User: The target is an acyl-ACP thioesterase N-terminal hotdog domain-containing protein from Acidobacteriota.

Target sequence: MKFSHSFRVSAEDIDTQGHVNNVAYVRWIQDVAVAHWFSATTETTREKYVWMVTRHEIDYKKQAFETEEIIVKTWVGEPTRISWERFTEIRRGEDLLVKARSVWCLIDRETLKPTRISKEMKELF

Starting nanobody, numbered sequentially: QLQLVESGGGLVQAGGSMRLSCAASRNVANYFEGWHRQAPGKQRELVAKIYSKFPFYADSVKGRFTISRDNTKNTVYLQMNSLKVEDTAVYYCAAVDTIFGLTYWGQGTQVTVSS

This is the structural model for those sequences.
Amino acid sequence: MKFSHSFRVSAEDIDTQGHVNNVAYVRWIQDVAVAHWFSATTETTREKYVWMVTRHEIDYKKQAFETEEIIVKTWVGEPTRISWERFTEIRRGEDLLVKARSVWCLIDRETLKPTRISKEMKELF
Amino acid sequence: QLQLVESGGGLVQAGGSMRLSCAASRNVANYFEGWHRQAPGKQRELVAKIYSKFPFYADSVKGRFTISRDNTKNTVYLQMNSLKVEDTAVYYCAAVDTIFGLTYWGQGTQVTVSS
């Protein structure tokens, strides 16, 4: 299932060259994944598990500027035993600004080690 | 420790507007911040929360309340429009550490909506 939200680019997101800082896109890619996890889970589940990102692959296609409205959309791909790929697109209208693939590892909060993604967890997204 | 201080509560007529503020004692960029409320004799309930650019709202307040964040002031706002008598409650600011799961609460601010 896809998860999305739109917002306006603010001054804090802009670098000295006048467009969105590339680091801001990385932050949004990570943050939308966290938000999606929180939207799909209970506090009980989140007390047991946390995700750790192990890889971001990011293509910067077009620049964005302050006050522009953008849409961040994310969805999951194929899970492995302990990892799950995630795709994120950032758009202005129909213009693709950023395209990303990320890999997240499921961590057990009690042991602090990677743990198996259960069948039930695979059905959350 | 993290301290949260609410302000902006008070008395307002039904149909009116009010803005609550929650100032954090330090940077909370990696926290879910939000507002819960508790009416007399009822359980505390989530009103709204925000993480980064991503807000979430209880169904009872969607379209009427807006949560926003000013990271330069470490402050989260709740703009409450079209207030109803049912919105009368003590409103509590909360921040949840997304890494460790610890929750910090403010002391609460009273909102009273009169008919």

Advisor: All structures and binding outcomes here are computed predictions, not measurements.

User: In the starting template, nanobody Ala29 has no steady contact, Lys53 touches target His5, Phe7 and Trp28 and pairs with Asp13, and Phe54 meets target His5, Asp31, Val32 and Ala35. Is binding worse or better with Ala29 to Asp, Lys53 to Met and Phe54 to His?

Advisor: Far worse, in the prediction, with no reliable placement. Losing a salt bridge and hydrophobic packing may explain it.

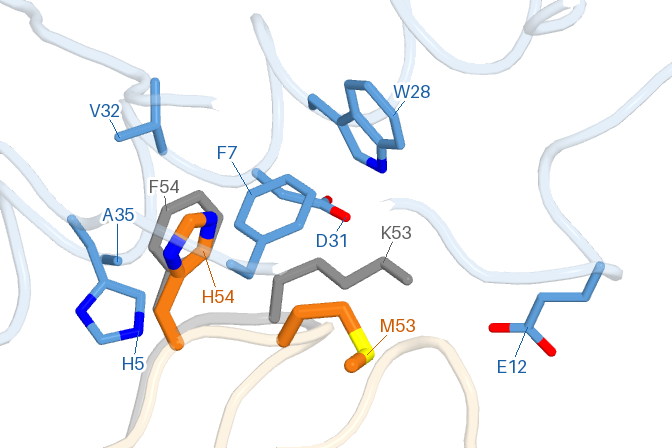
Lys53 to Met and Phe54 to His on the template's pose, with old side chains gray, new ones orange, and target residues including Phe7 and Trp28 blue. These views use one predicted model apiece and draw its polar contacts as dashes; only those that persist from model to model count as bonds in the text.

User: Lys49 lies near target Arg46, and Tyr51 touches target Val34 and hydrogen-bonds to Asp31. Do Lys49 to Phe, Tyr51 to Val and Phe54 to His leave affinity intact?

Advisor: No, predicted affinity drops, and the pose is uncertain. Polar histidine at 54 is again a suspect.

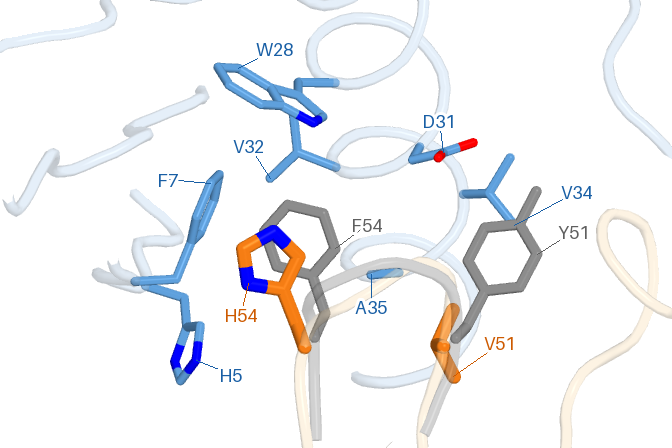
Tyr51 to Val and Phe54 to His on the template's pose, near target Asp31 and Val34.

User: Phe56 rests against target Phe3, Ala35 and Ser39, while Gly101 grazes target Arg109. Do Tyr51 to Arg, Phe56 to Tyr and Gly101 to Arg reduce the hold?

Advisor: Yes, the modelled hold is reduced. No dependable pose emerges, but target Arg109 might repel the nanobody's Arg101.

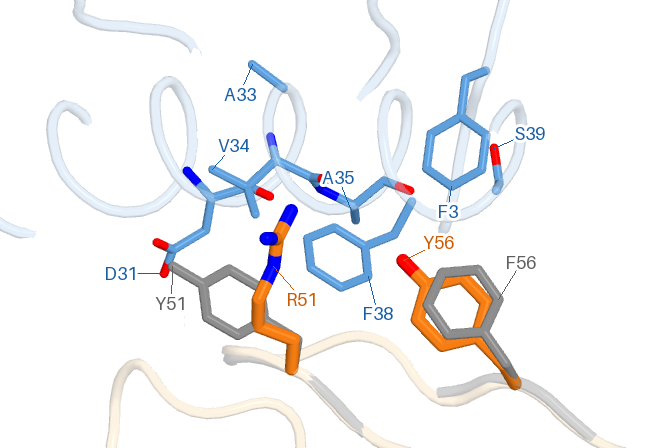
Tyr51 to Arg and Phe56 to Tyr on the template's pose, near target Phe3 and Asp31.

User: Pro55, like Lys53, touches target His5. Is binding better after Lys53 to Leu and Pro55 to Ser, or not?

Advisor: It's predicted to be worse, without a trustworthy pose. Leucine cannot pair with target Asp13, which may contribute.

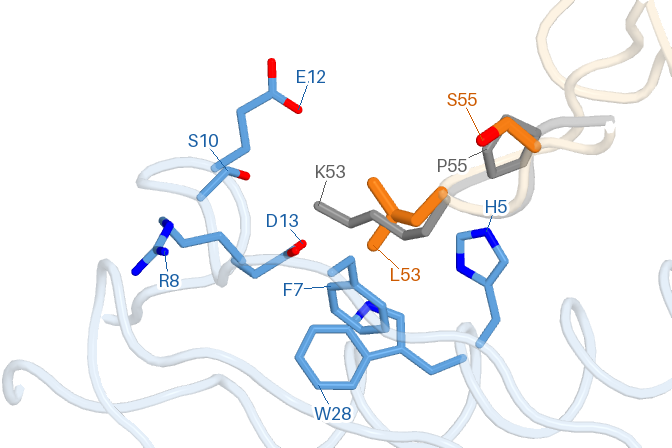
Lys53 to Leu and Pro55 to Ser, with target His5 and Asp13.

User: Phe100 brushes target Arg109. Summarise the consequence of Phe100 to Leu together with Tyr51 to Leu, beside target Asp31 and Val34.

Advisor: Enhanced predicted binding, making this mutant the template. Leu51 keeps the packing without the hydrogen bond, and Leu100 makes a backbone hydrogen bond with target Arg109. Nanobody Val96 and Thr98 gain contact with target Phe38 and Val34, respectively, so smaller side chains may allow closer seating.

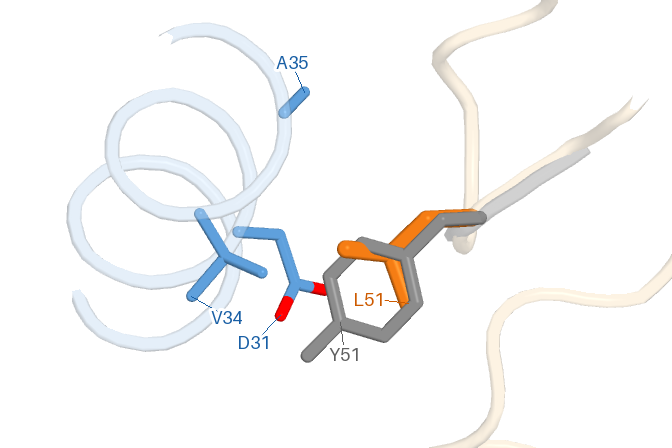
Tyr51 to Leu, with target Asp31, Val34 and Ala35.

User: Phe32 lies against target Ala35 and Phe38, and Ser52 hydrogen-bonds to target Asp31. Is binding worse or better with Phe32 to Trp, Ser52 to Glu and Gly101 to Gln?

Advisor: Far worse, as modelled, with no settled pose. Target Asp31 probably repels the glutamate, and tryptophan may crowd the helix.

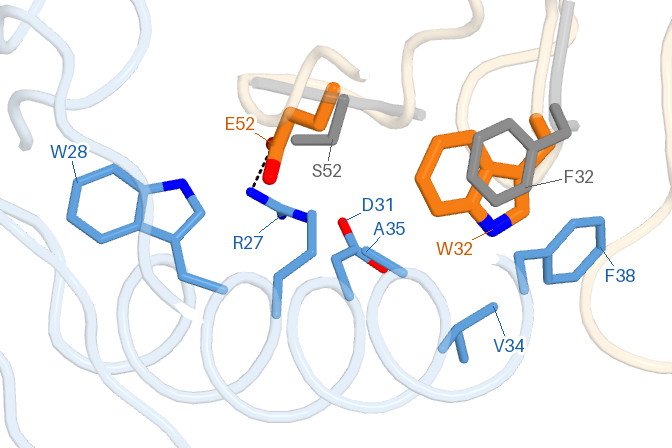
Phe32 to Trp and Ser52 to Glu, with target Asp31 and Phe38.

User: Does Pro55 to Lys, against target His5, leave affinity intact?

Advisor: Predicted affinity actually increases, and the template takes Lys55. It takes over from Lys53 the backbone hydrogen bond to target His5, which nanobody Phe56 now touches too. Unlike proline, lysine has a backbone NH to donate, a plausible reason.

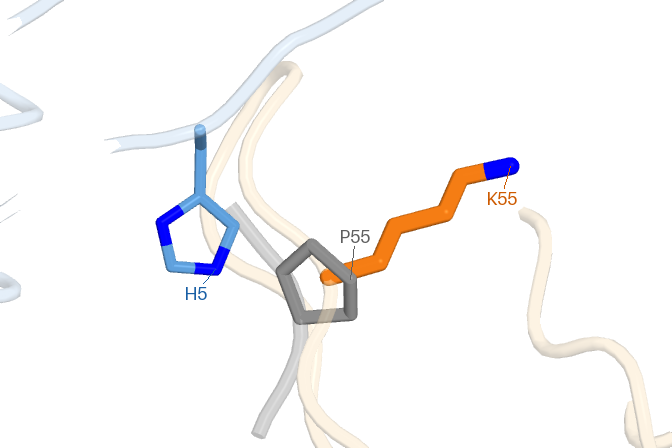
Pro55 to Lys, with target His5.

User: Lys53 now contacts target Phe7, Ser10, Glu12, Asp13 and Trp28; Phe54 meets target His5, Phe7, Trp28, Asp31, Val32 and Val72; Gly101 skims target Glu47 and Arg109. Do Lys53 to Arg, Phe54 to Leu and Gly101 to Asn reduce the hold?

Advisor: No, the computed hold becomes firmer, and all three join the template. Arg53 keeps the salt bridge to target Asp13 and adds a hydrogen bond to target Arg8's backbone. Leu54 stays against target His5, Phe7, Asp31 and Val32, while Asn101 reaches target Arg46. Arginine's broader hydrogen bonding may help, though no replacement is isolated.

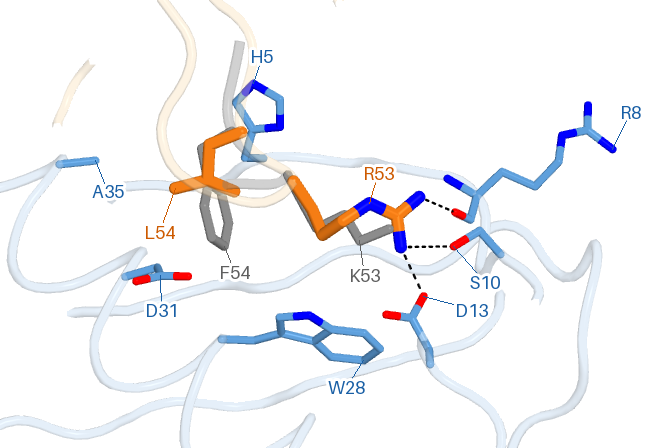
Lys53 to Arg and Phe54 to Leu, with target Arg8, Asp13 and Asp31.

User: Leu51 and Ser52 both meet target Asp31, and Val96 touches target Phe38. Is binding better after Leu51 to Phe, Ser52 to Gln and Val96 to Ala, or not?

Advisor: It's predicted to be far worse. Phe51 keeps leucine's partners, but Gln52 lacks serine's hydrogen bond, Leu54 leaves target Asp31, and Ala96 loses target Phe38. Crowding and lost packing are likely causes.

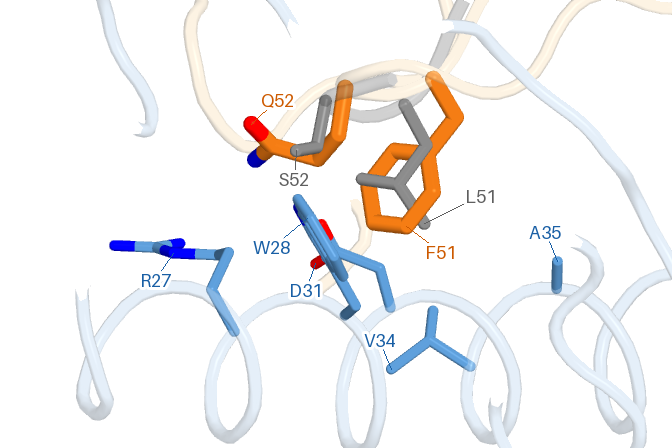
Leu51 to Phe and Ser52 to Gln, with target Asp31 and Val34.

User: Thr98 touches target Val34 and shares target Phe38 with nanobody Val96. Summarise the consequence of Ser52 to Gly, Val96 to Thr and Thr98 to Val.

Advisor: Enhanced binding is predicted, and this becomes the template. Gly52 only grazes target Asp31, while Thr96 and Val98 retain the packing. Valine may suit that hydrophobic patch better, and smallness at 52 may matter more than hydrogen bonding.

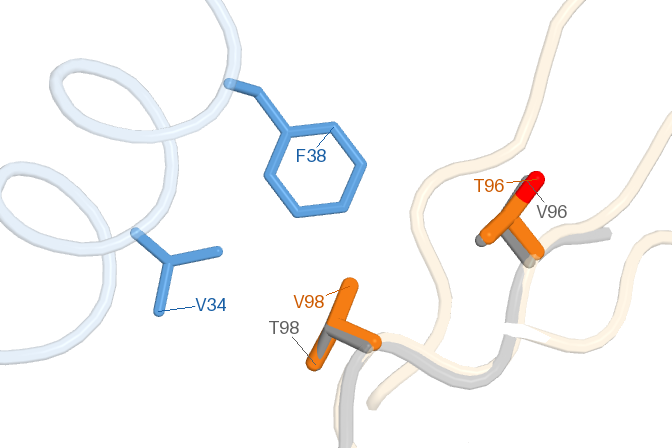
Val96 to Thr and Thr98 to Val, with target Val34 and Phe38.

User: Ala29 still lacks a steady partner. Is binding worse or better with Ala29 to Asp alone?

Advisor: Neither; predicted binding is about unchanged, so the template stays. Asp29 merely brushes target Arg27. This suggests the first mutant's loss comes from its other replacements.

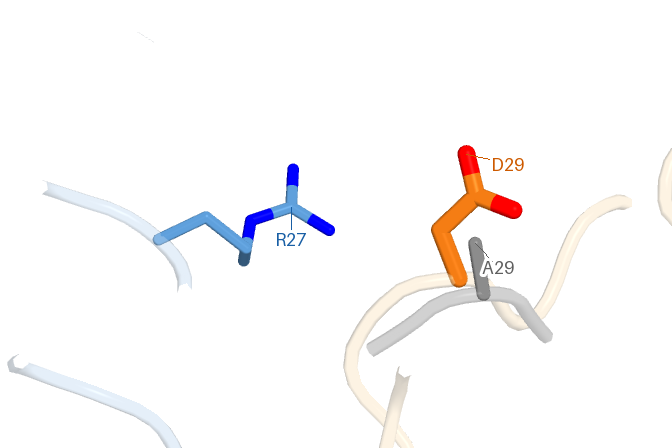
Ala29 to Asp, with target Arg27.

User: Leu54 sits by target Phe7 and Val32, and Phe56 by target Phe3, His5 and Ala35. Do Leu54 to His and Phe56 to Thr leave affinity intact?

Advisor: No, computed affinity drops sharply, with no convincing pose. This largely hydrophobic surface probably suits polar side chains poorly.

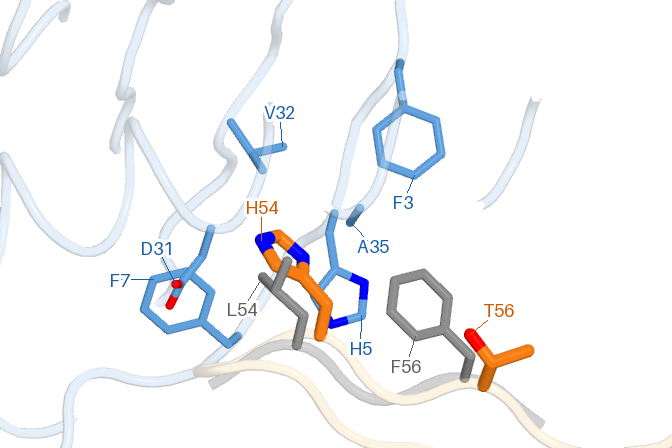
Leu54 to His and Phe56 to Thr, with target Phe3, His5 and Phe7.

User: Nanobody Val28, Glu33 and Leu102 have no lasting target contact. Do Val28 to Thr, Glu33 to Val and Leu102 to Arg reduce the hold?

Advisor: No, the predicted hold becomes firmer, and the template adopts them. They make no steady contact either, so direct contacts don't explain it. Elsewhere, framework Arg69 gains a salt bridge with target Glu12, and nanobody Phe56 leaves target Ala35.

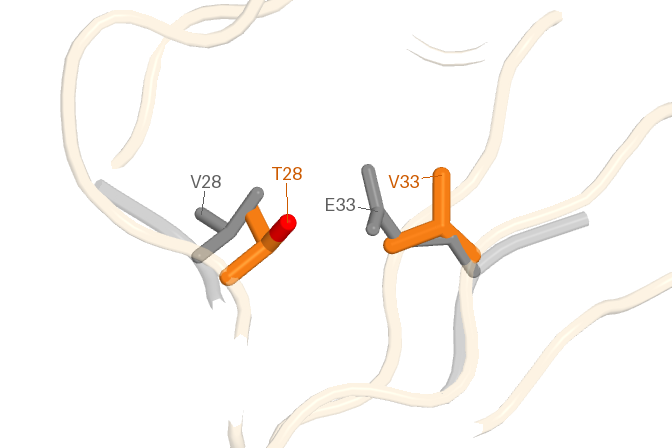
Val28 to Thr and Glu33 to Val, with no target residue close enough to draw.

User: Gly52 skims target Asp31, Arg53 bonds with target Arg8, Ser10 and Asp13, and Asn101 touches target Arg46. Is binding better after Gly52 to Ser, Arg53 to Lys and Asn101 to Gly, or not?

Advisor: No, it's modelled as worse. Ser52 regains its hydrogen bond, and Lys53 pairs with target Glu12 and Asp13. Losing the bond to target Arg8, the packing against target Arg46 and nanobody Arg69's salt bridge may outweigh that.

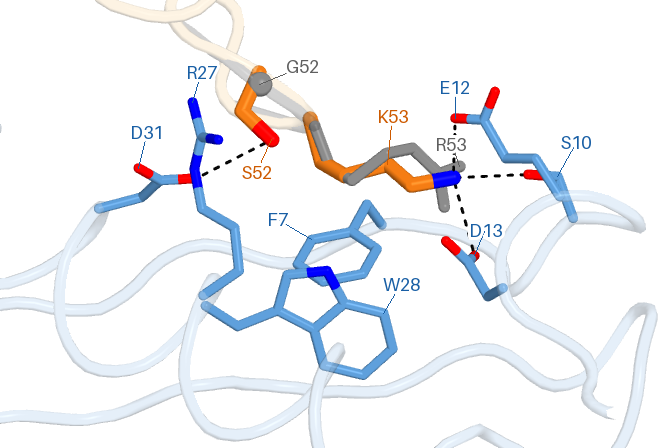
Gly52 to Ser and Arg53 to Lys, with target Glu12, Asp13 and Asp31.

User: Ala29 now grazes target Arg27. Summarise the consequence of Ala29 to Met.

Advisor: Essentially unaltered predicted binding, so the template stands. Met29 likewise only grazes it. Nanobody Arg69's salt bridge disappears, suggesting it is dispensable.

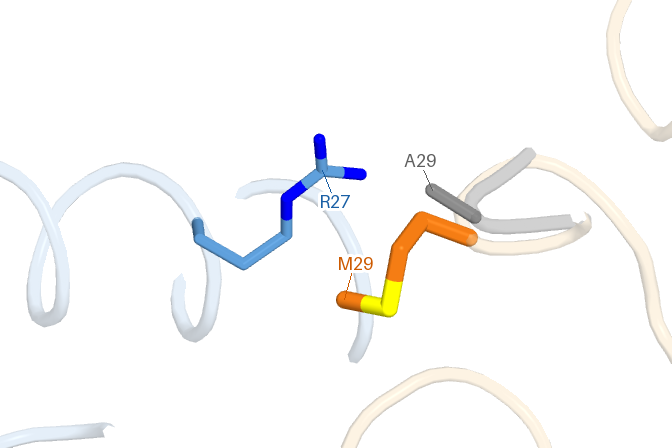
Ala29 to Met, with target Arg27.

User: Asn30 hydrogen-bonds to target Arg27, Phe32 covers target Ala35 and Phe38, and Leu100 now only brushes target Arg109. Is binding worse or better with Asn30 to Ser, Phe32 to His and Leu100 to Ser?

Advisor: Far worse, by prediction. Ser30 loses target Arg27 and His32 loses target Ala35, which probably outweighs Ser100's backbone hydrogen bond with target Arg109.

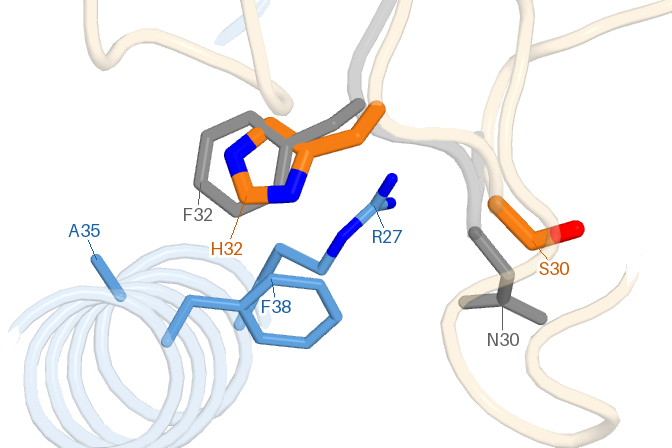
Asn30 to Ser and Phe32 to His, with target Arg27, Ala35 and Phe38.

User: With Phe32 and Leu100 placed as before and Arg53 paired with target Asp13, do Phe32 to Leu, Arg53 to Tyr and Leu100 to Gln leave affinity intact?

Advisor: No, expected affinity falls steeply. Tyr53 hydrogen-bonds to target Glu12 but forms no salt bridge, Leu32 loses target Ala35, and Gln100 stays peripheral. Lost charge and packing could both contribute.

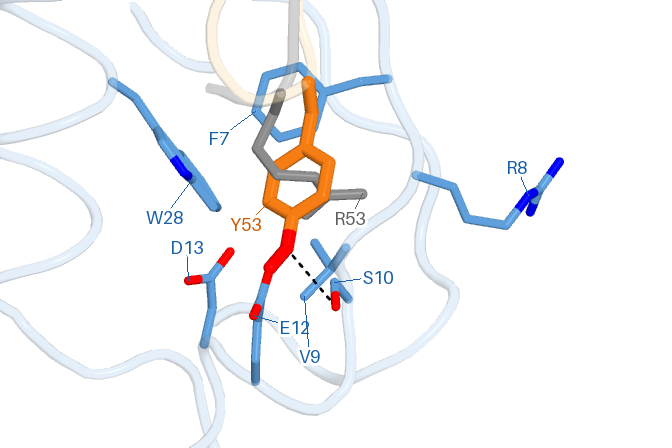
Arg53 to Tyr, with target Phe7, Ser10, Glu12 and Asp13.

User: Which design is best overall, and what does this target want?

Advisor: The template that adds Thr28, Val33 and Arg102 is best, predicted to bind far better than the start.

Final sequence: QLQLVESGGGLVQAGGSMRLSCAASRNTANYFVGWHRQAPGKQRELVAKILGRLKFYADSVKGRFTISRDNTKNTVYLQMNSLKVEDTAVYYCAATDVILNRTYWGQGTQVTVSS

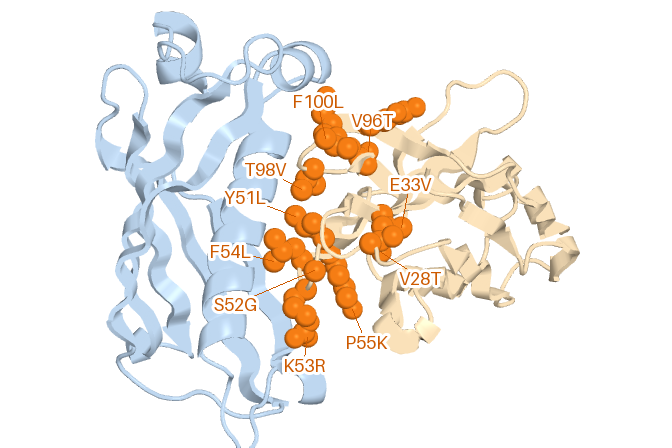
The final complex, with the target pale blue, the nanobody pale orange and changed side chains as orange spheres.

The predictions favor an interface centred on CDR2: Arg53 facing target Asp13, hydrophobic Leu51, Leu54 and Phe56 against the target's helix and strand, tiny Gly52, and Lys55 bonding through the backbone to target His5. Nanobody Phe32, Thr96 and Val98 surround target Phe38, while nanobody Asn30, Ile99 and Asn101 meet target Arg27, Arg109 and Arg46, respectively. Most replacements come in groups, so individual preferences are inferred, but the predictions disfavor an uncharged residue at 53, histidine at 54, bulk or negative charge at 52, proline at 55, more polar side chains at 56, and replacing Phe32.